Biochemist: What are the two sequences?

Structural biologist: The target is a bifunctional adenosylcobinamide kinase/adenosylcobinamide-phosphate guanylyltransferase from Eubacteriales: MVLVTGPFCSGKKTFVREWKGWTQEQLAKHAVWDVQKLAEQAQDLEALCRELSEHDVIIITETGAGVVPIDARERHAREQAGRLGCLLAAKASCVVRVYCGIPTVIKGELE

The starting binder is a nanobody: DVQLVESGGGLVQPGGSLRLSCAASESDLMAGPMAWYRQGPGEQRELVAVIFLKGVTIYADSVKGRFTISRDNAKNMVYLLMSNLRPEDTAVYYCNRYLGEPWGQGTQVTVSS

Predicted structure:
Amino acid sequence: MVLVTGPFCSGKKTFVREWKGWTQEQLAKHAVWDVQKLAEQAQDLEALCRELSEHDVIIITETGAGVVPIDARERHAREQAGRLGCLLAAKASCVVRVYCGIPTVIKGELE
Amino acid sequence: DVQLVESGGGLVQPGGSLRLSCAASESDLMAGPMAWYRQGPGEQRELVAVIFLKGVTIYADSVKGRFTISRDNAKNMVYLLMSNLRPEDTAVYYCNRYLGEPWGQGTQVTVSS
């Protein structure tokens, strides 16, 4: 499983489609994106990570880089997304960070 | 043509129960996480529940403890068992792959005395 991470609107899905030569339909079959949204509602992040690891590519949006939210639910969502990201990165054979459309391999090898 | 078809909606009293069904025309439509969404009058479509291939489930806070999502991969079916229904659960319910498109017609659930 390859983990693709980066800020909102950084070009993560576009990178995966171009890298794999996937159509939108193939992306939908082999990848799951916006997984940070699932982390907030999940009761067992390790079980969620195991389910997500069955896919070839997981795309997560980074949410932990800004001002700490005042709202307790937003703080919880940020913490859960960060934990899921760490769990996925630990299981991933490769981690790629995409920023401004530029991919950087931060773990493993992309091929 | 591949498609997801929702059924099982209807008119029900508060506190009542309904079971929604979603039939996928091909197994490829269910090759990943499947979800139920809903859209109330004048509202945006919202996620209700997600179920993964191996049975991990995620629920919106508004339905936790009242709704149960399930899937039968052999029959290409997804279900939503709704219990203790409230007037605010009134919506058109849609089945889809998580973040998938396009949307079907949905099935109307109306909770009213």

Numbering runs sequentially along each chain, with no antibody scheme. The structures and changes in binding all come from computational prediction, not the lab.

Biochemist: Where does the nanobody sit?

Structural biologist: On a largely helical surface. Its CDR2 meets the target's L38, Q41, A42, A47, L48, E51, L52 and E54, while CDR3 lies against the target's V32, W33, D34 and L38. CDR1 also touches V32. Binder D28 and D61 form salt bridges with target K29 and R73, respectively. Each step mutates the best design so far, the parent.

Biochemist: Start with P33F in CDR1. Good idea or bad idea for binding?

Structural biologist: Bad idea; predicted binding drops. The proline rests on target V32, and phenylalanine reaches further, to target L38, L52 and H55 as well. But CDR2 pays: binder F52 loses target L52, G55 loses its backbone hydrogen bond to target E51, and V56 leaves target A47. The ring seems to crowd its neighbors, so the parent stays.

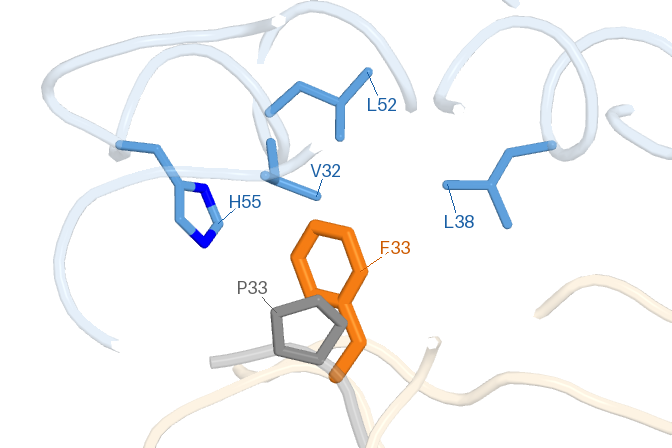
P33F beside target V32, L38, L52 and H55, with the old side chain gray, the new one orange and target residues blue. Dashes in these pictures mark polar contacts in a single prediction; the description keeps to bonds found in a majority of the models.

Biochemist: Sort F52W, in CDR2, into a bin: stronger binder, weaker binder or no change.

Structural biologist: Much weaker, by prediction. Phenylalanine lies against target L48, E51 and L52, a mostly hydrophobic patch. With tryptophan, the nanobody can't be placed reliably. The larger indole may not fit, and we keep phenylalanine.

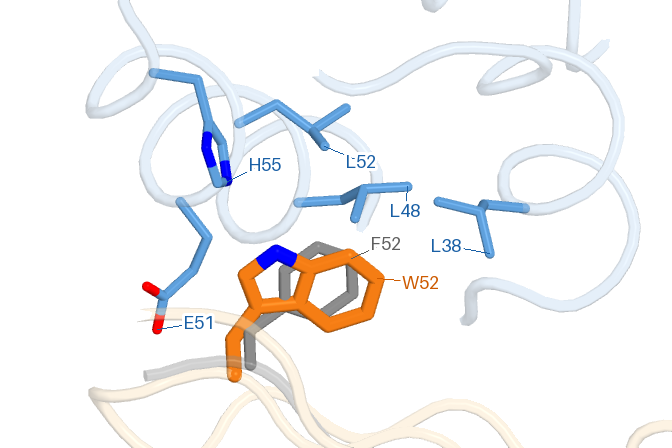
F52W with target L38, L48, E51, L52 and H55.

Biochemist: How does L53I, next door, compare with the parent?

Structural biologist: It probably matches the parent in predicted binding. Either isomer only grazes target E51, so moving the branch point has little to act on. The salt bridge from binder D61 to target R73 disappears at no evident cost. Leucine stays.

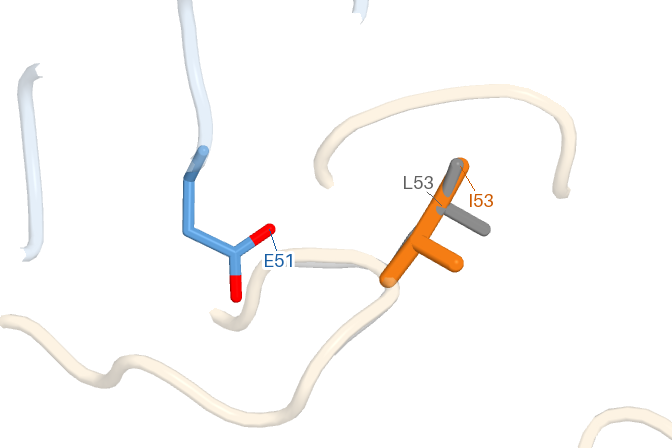
L53I near target E51.

Biochemist: Would F52P tighten or loosen the grip?

Structural biologist: Loosen it sharply, the prediction says. No trustworthy arrangement of the complex emerges. Proline probably can't reach across target L48, E51 and L52 as phenylalanine does, and it constrains the backbone too. It isn't kept.

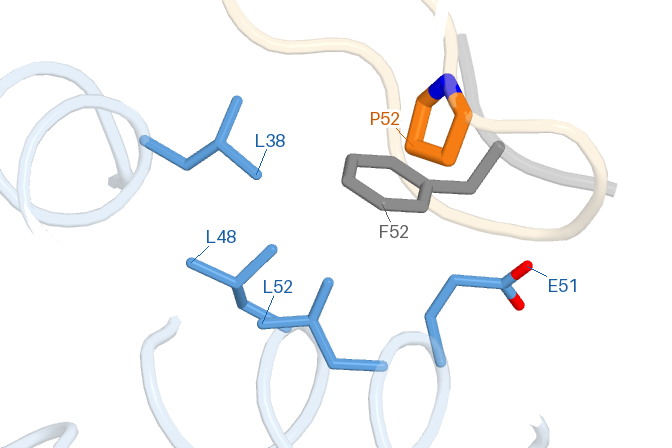
F52P with target L38, L48, E51 and L52.

Biochemist: Is P33Y a good idea?

Structural biologist: A bad one; computed binding falls steeply. Proline's contact with target V32 gives way to an uncertain complex, with no new contacts to read. As with phenylalanine, bulk is the likely trouble, now with a hydroxyl to accommodate as well. The parent is unchanged.

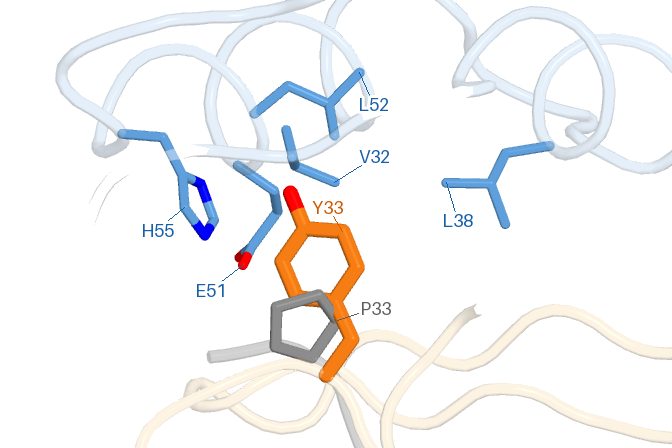
P33Y with target V32, L38, E51, L52 and H55.

Biochemist: Which bin for K54R, in CDR2?

Structural biologist: No predicted change. Lysine lies along target E51 and E54, forms a salt bridge with E54 and makes a backbone hydrogen bond to E51. Arginine keeps the positive charge and does all the same things. Binder V50 picks up target L38, with no clear benefit, so lysine remains.

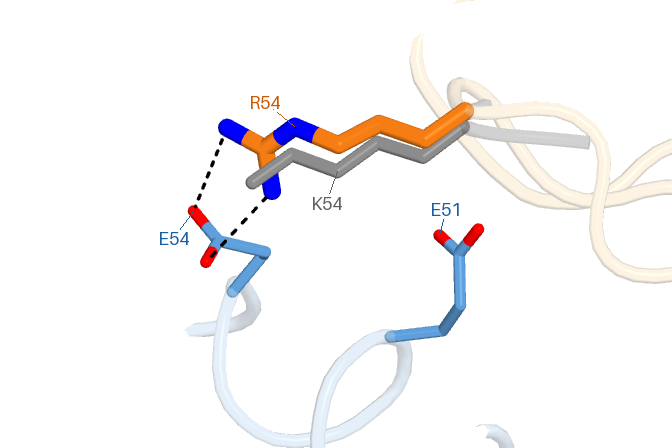
K54R beside target E51 and E54.

Biochemist: Evaluate L99G, in CDR3, against the parent.

Structural biologist: It's predicted to outperform the parent, and it replaces it. Leucine leans on target W33 and D34, whereas glycine makes a backbone hydrogen bond to W33. Binder V50 gains target L38 and R97 gains target A28, although G55 and V56 lose their backbone bonds to target E51, and V56 leaves target A47. Target W33 lies in a strand, and shedding the side chain may let the loop settle against it.

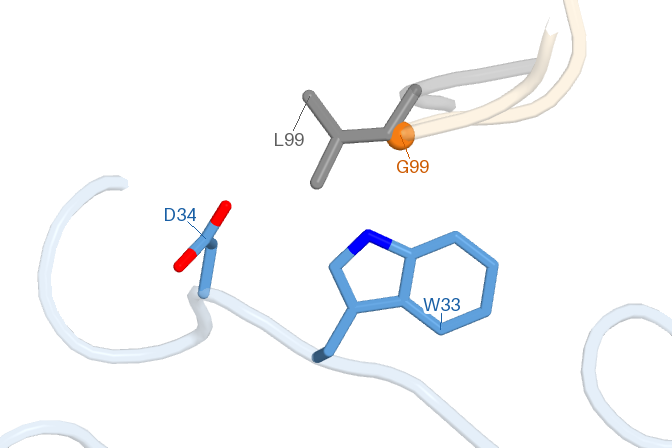
L99G beside target W33 and D34.

Biochemist: On that new parent, does P33F tighten or loosen the grip?

Structural biologist: It's expected to loosen it greatly. The proline still sits on target V32, but this time phenylalanine leaves the nanobody without a dependable position. Glycine in CDR3 evidently doesn't rescue an aromatic ring here, and proline stays.

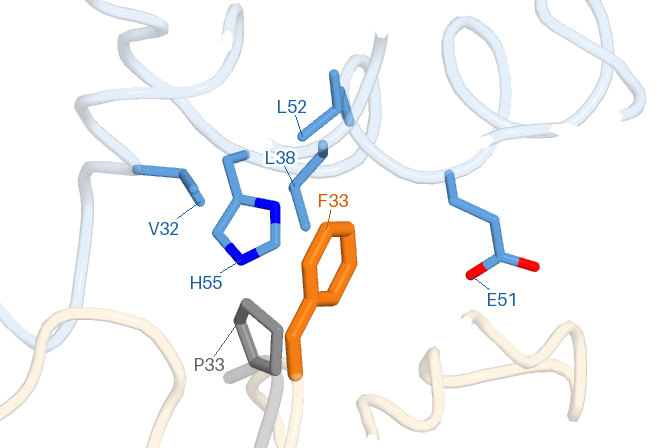
P33F in the G99 background, with target V32, L38, E51, L52 and H55.

Biochemist: And K54R on this parent, good idea or bad?

Structural biologist: Neither, really. Modelled binding holds steady. Arginine preserves the salt bridge to target E54 and trades packing against target E51 for a backbone hydrogen bond to it. Binder Y98 gains packing on target D34, while R97 loses a hydrogen bond to the backbone of target A28. The changes seem to cancel, and we keep lysine.

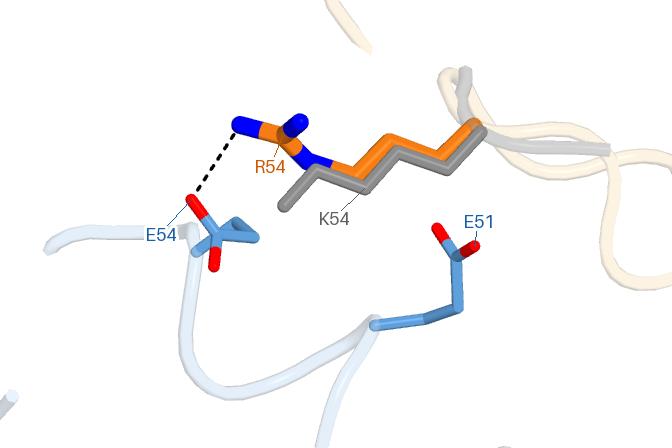
K54R in the G99 background, beside target E51 and E54.

Biochemist: Stronger, weaker or no change for F52S?

Structural biologist: Far weaker, as computed. Serine touches target E51 and hydrogen-bonds to it, but gives up phenylalanine's contacts with target L48 and L52. Binder Y98 also comes off target V32. A small polar group appears to be poor compensation for uncovering those leucines, so it's dropped.

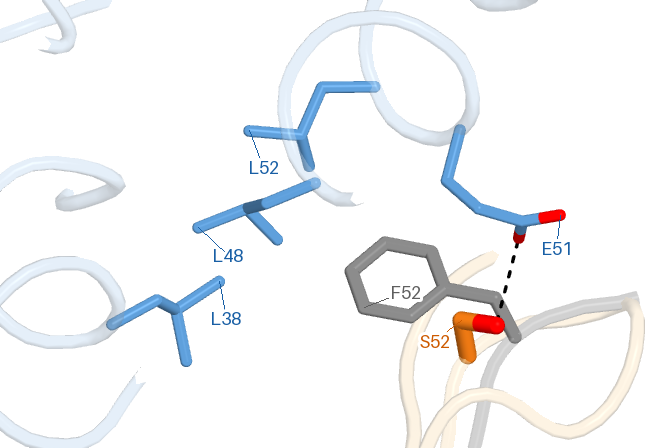
F52S with target L38, L48, E51 and L52.

Biochemist: How does L53N measure up to the parent?

Structural biologist: It probably outperforms it, by prediction, and becomes the new parent. The contacts don't explain why: asparagine, like leucine, only brushes target E51, and binder R97 loses its hydrogen bond to the backbone of target A28. Perhaps a polar residue suits this loop position better than leucine or isoleucine, but that is a guess.

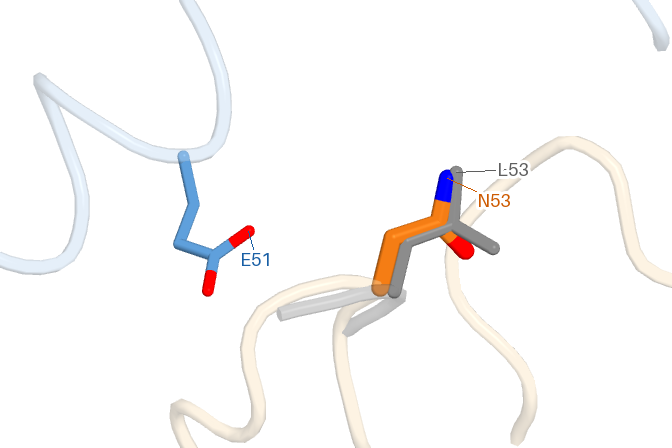
L53N near target E51.

Biochemist: Tighter or looser with Y98L, in CDR3?

Structural biologist: Looser, in the prediction. Tyrosine covers target V32, D34 and L38 and hydrogen-bonds to the backbone of D34. Leucine scarcely reaches V32 and L38 and has no hydroxyl. The effect spreads: binder P33 shifts from target V32 to H55, V50 loses target L38, and G99 loses its bond to target W33. Tyrosine seems to hold this region in place, and it stays.

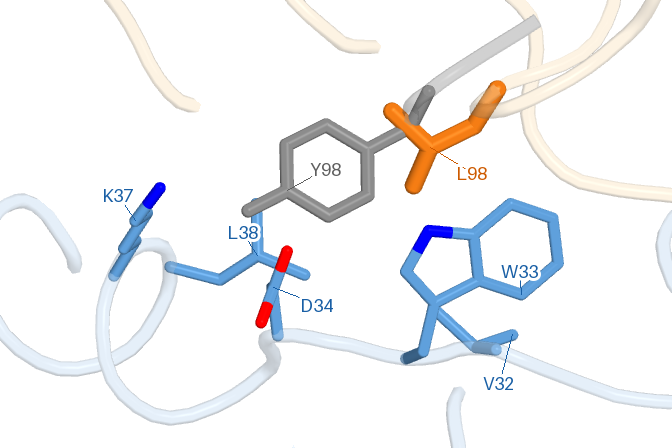
Y98L with target V32, W33, D34, K37 and L38.

Biochemist: Good idea or bad to make F52L?

Structural biologist: Neither; expected binding is about level. Leucine meets target L48, E51 and L52 just as phenylalanine does. Binder N53 adds a backbone hydrogen bond to target E51, and R97 bonds to the backbone of target A28 and A31, without a net gain. Given tryptophan, proline and serine, I infer that the position needs hydrophobic bulk of moderate size, aromatic or not. The parent keeps phenylalanine.

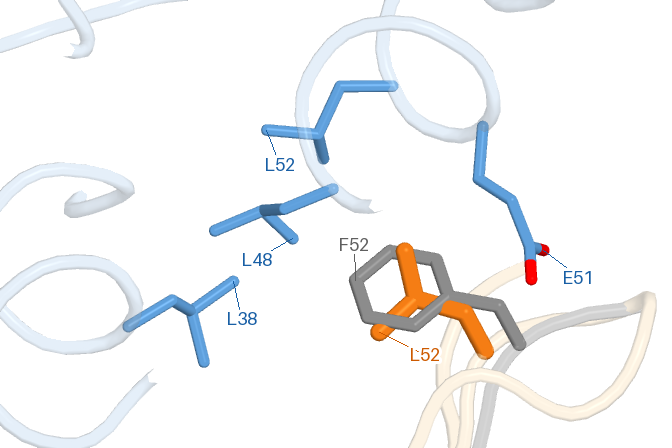
F52L with target L38, L48, E51 and L52.

Biochemist: Where would you sort I58Y, in CDR2?

Structural biologist: With the much weaker binders, by prediction. Isoleucine nestles among target L38, Q41, A42 and L48, and tyrosine retains only A42. Binder K54 loses its packing and backbone bond with target E51, F52 now touches target H55, and D28 comes near the like-charged target E25. The ring is probably too long for the hollow and displaces the nanobody. Isoleucine stays.

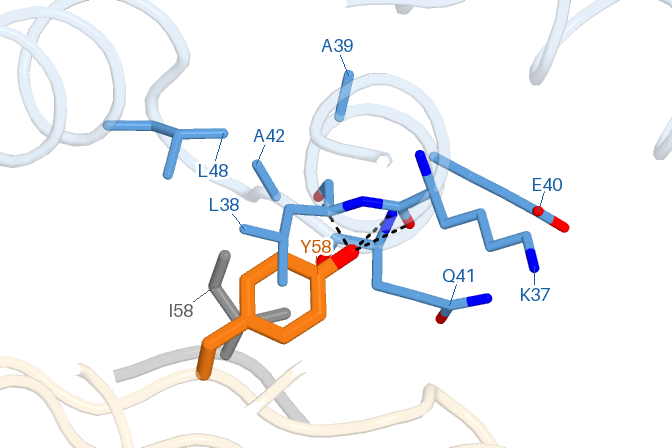
I58Y with nearby target residues, including L38, Q41, A42 and L48.

Biochemist: Compare K54L with the parent.

Structural biologist: Predicted binding is much the same. Leucine gives up the salt bridge and packing with target E54, but keeps the packing and backbone hydrogen bond with target E51. Since lysine, arginine and leucine all serve, the charge seems dispensable. With no gain, the parent stands.

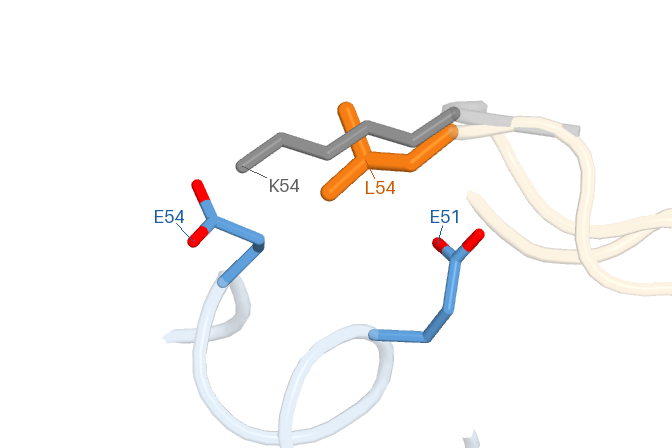
K54L beside target E51 and E54.

Biochemist: Would Y98H tighten the grip or loosen it?

Structural biologist: Loosen it severely, according to the prediction. The complex becomes too uncertain to read. Histidine is shorter and more polar, so it probably can't both cover target V32 and L38 and reach the backbone of target D34. Leucine's result fits that need for tyrosine's size and hydroxyl, and we keep tyrosine.

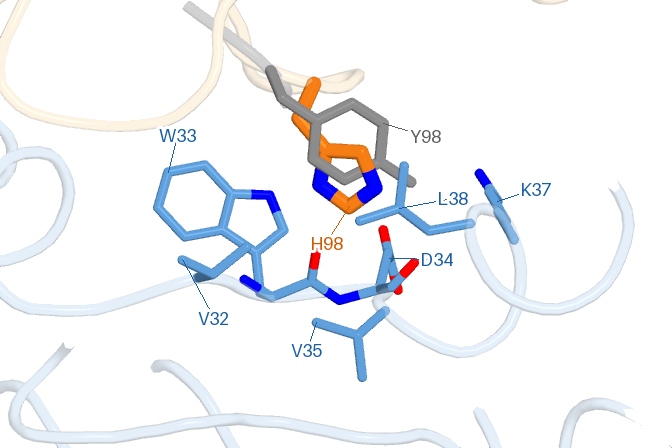
Y98H with target V32, W33, D34, V35, K37 and L38.

Biochemist: Which design comes out best overall?

Structural biologist: The one carrying L99G and L53N, which has a confidently modelled interface and is predicted to bind far better than the start: DVQLVESGGGLVQPGGSLRLSCAASESDLMAGPMAWYRQGPGEQRELVAVIFNKGVTIYADSVKGRFTISRDNAKNMVYLLMSNLRPEDTAVYYCNRYGGEPWGQGTQVTVSS

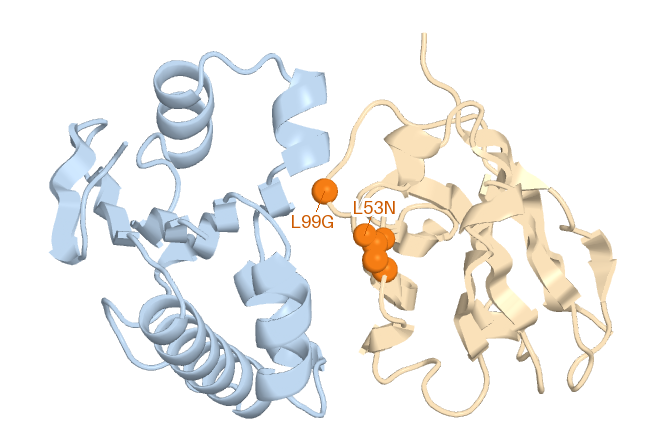
The whole final complex, with the target pale blue, the binder pale orange and the side chains that differ from the start as orange spheres.

Biochemist: So what does this target want from a binder?

Structural biologist: The predictions favor a snug fit over its hydrophobic surface. Binder positions 52, 58 and 98 appear to carry the interface: phenylalanine or leucine at 52 on target L48 and L52, isoleucine at 58 between target L38 and L48, and tyrosine at 98, covering target V32 and L38 while bonding to the backbone of target D34.

Around that core, they favor compact proline at binder position 33, glycine at 99 for a backbone bond to target W33 and, for unclear reasons, asparagine at 53. The final CDR2 makes backbone hydrogen bonds to target E51, and position 54 tolerates a charged or hydrophobic side chain. Binder D28 and R97 pair with target K29 and E25, respectively, though neither is tested by mutation.

They argue against phenylalanine or tyrosine at binder position 33, tyrosine at 58, tryptophan, proline or serine at 52, and leucine or histidine at 98.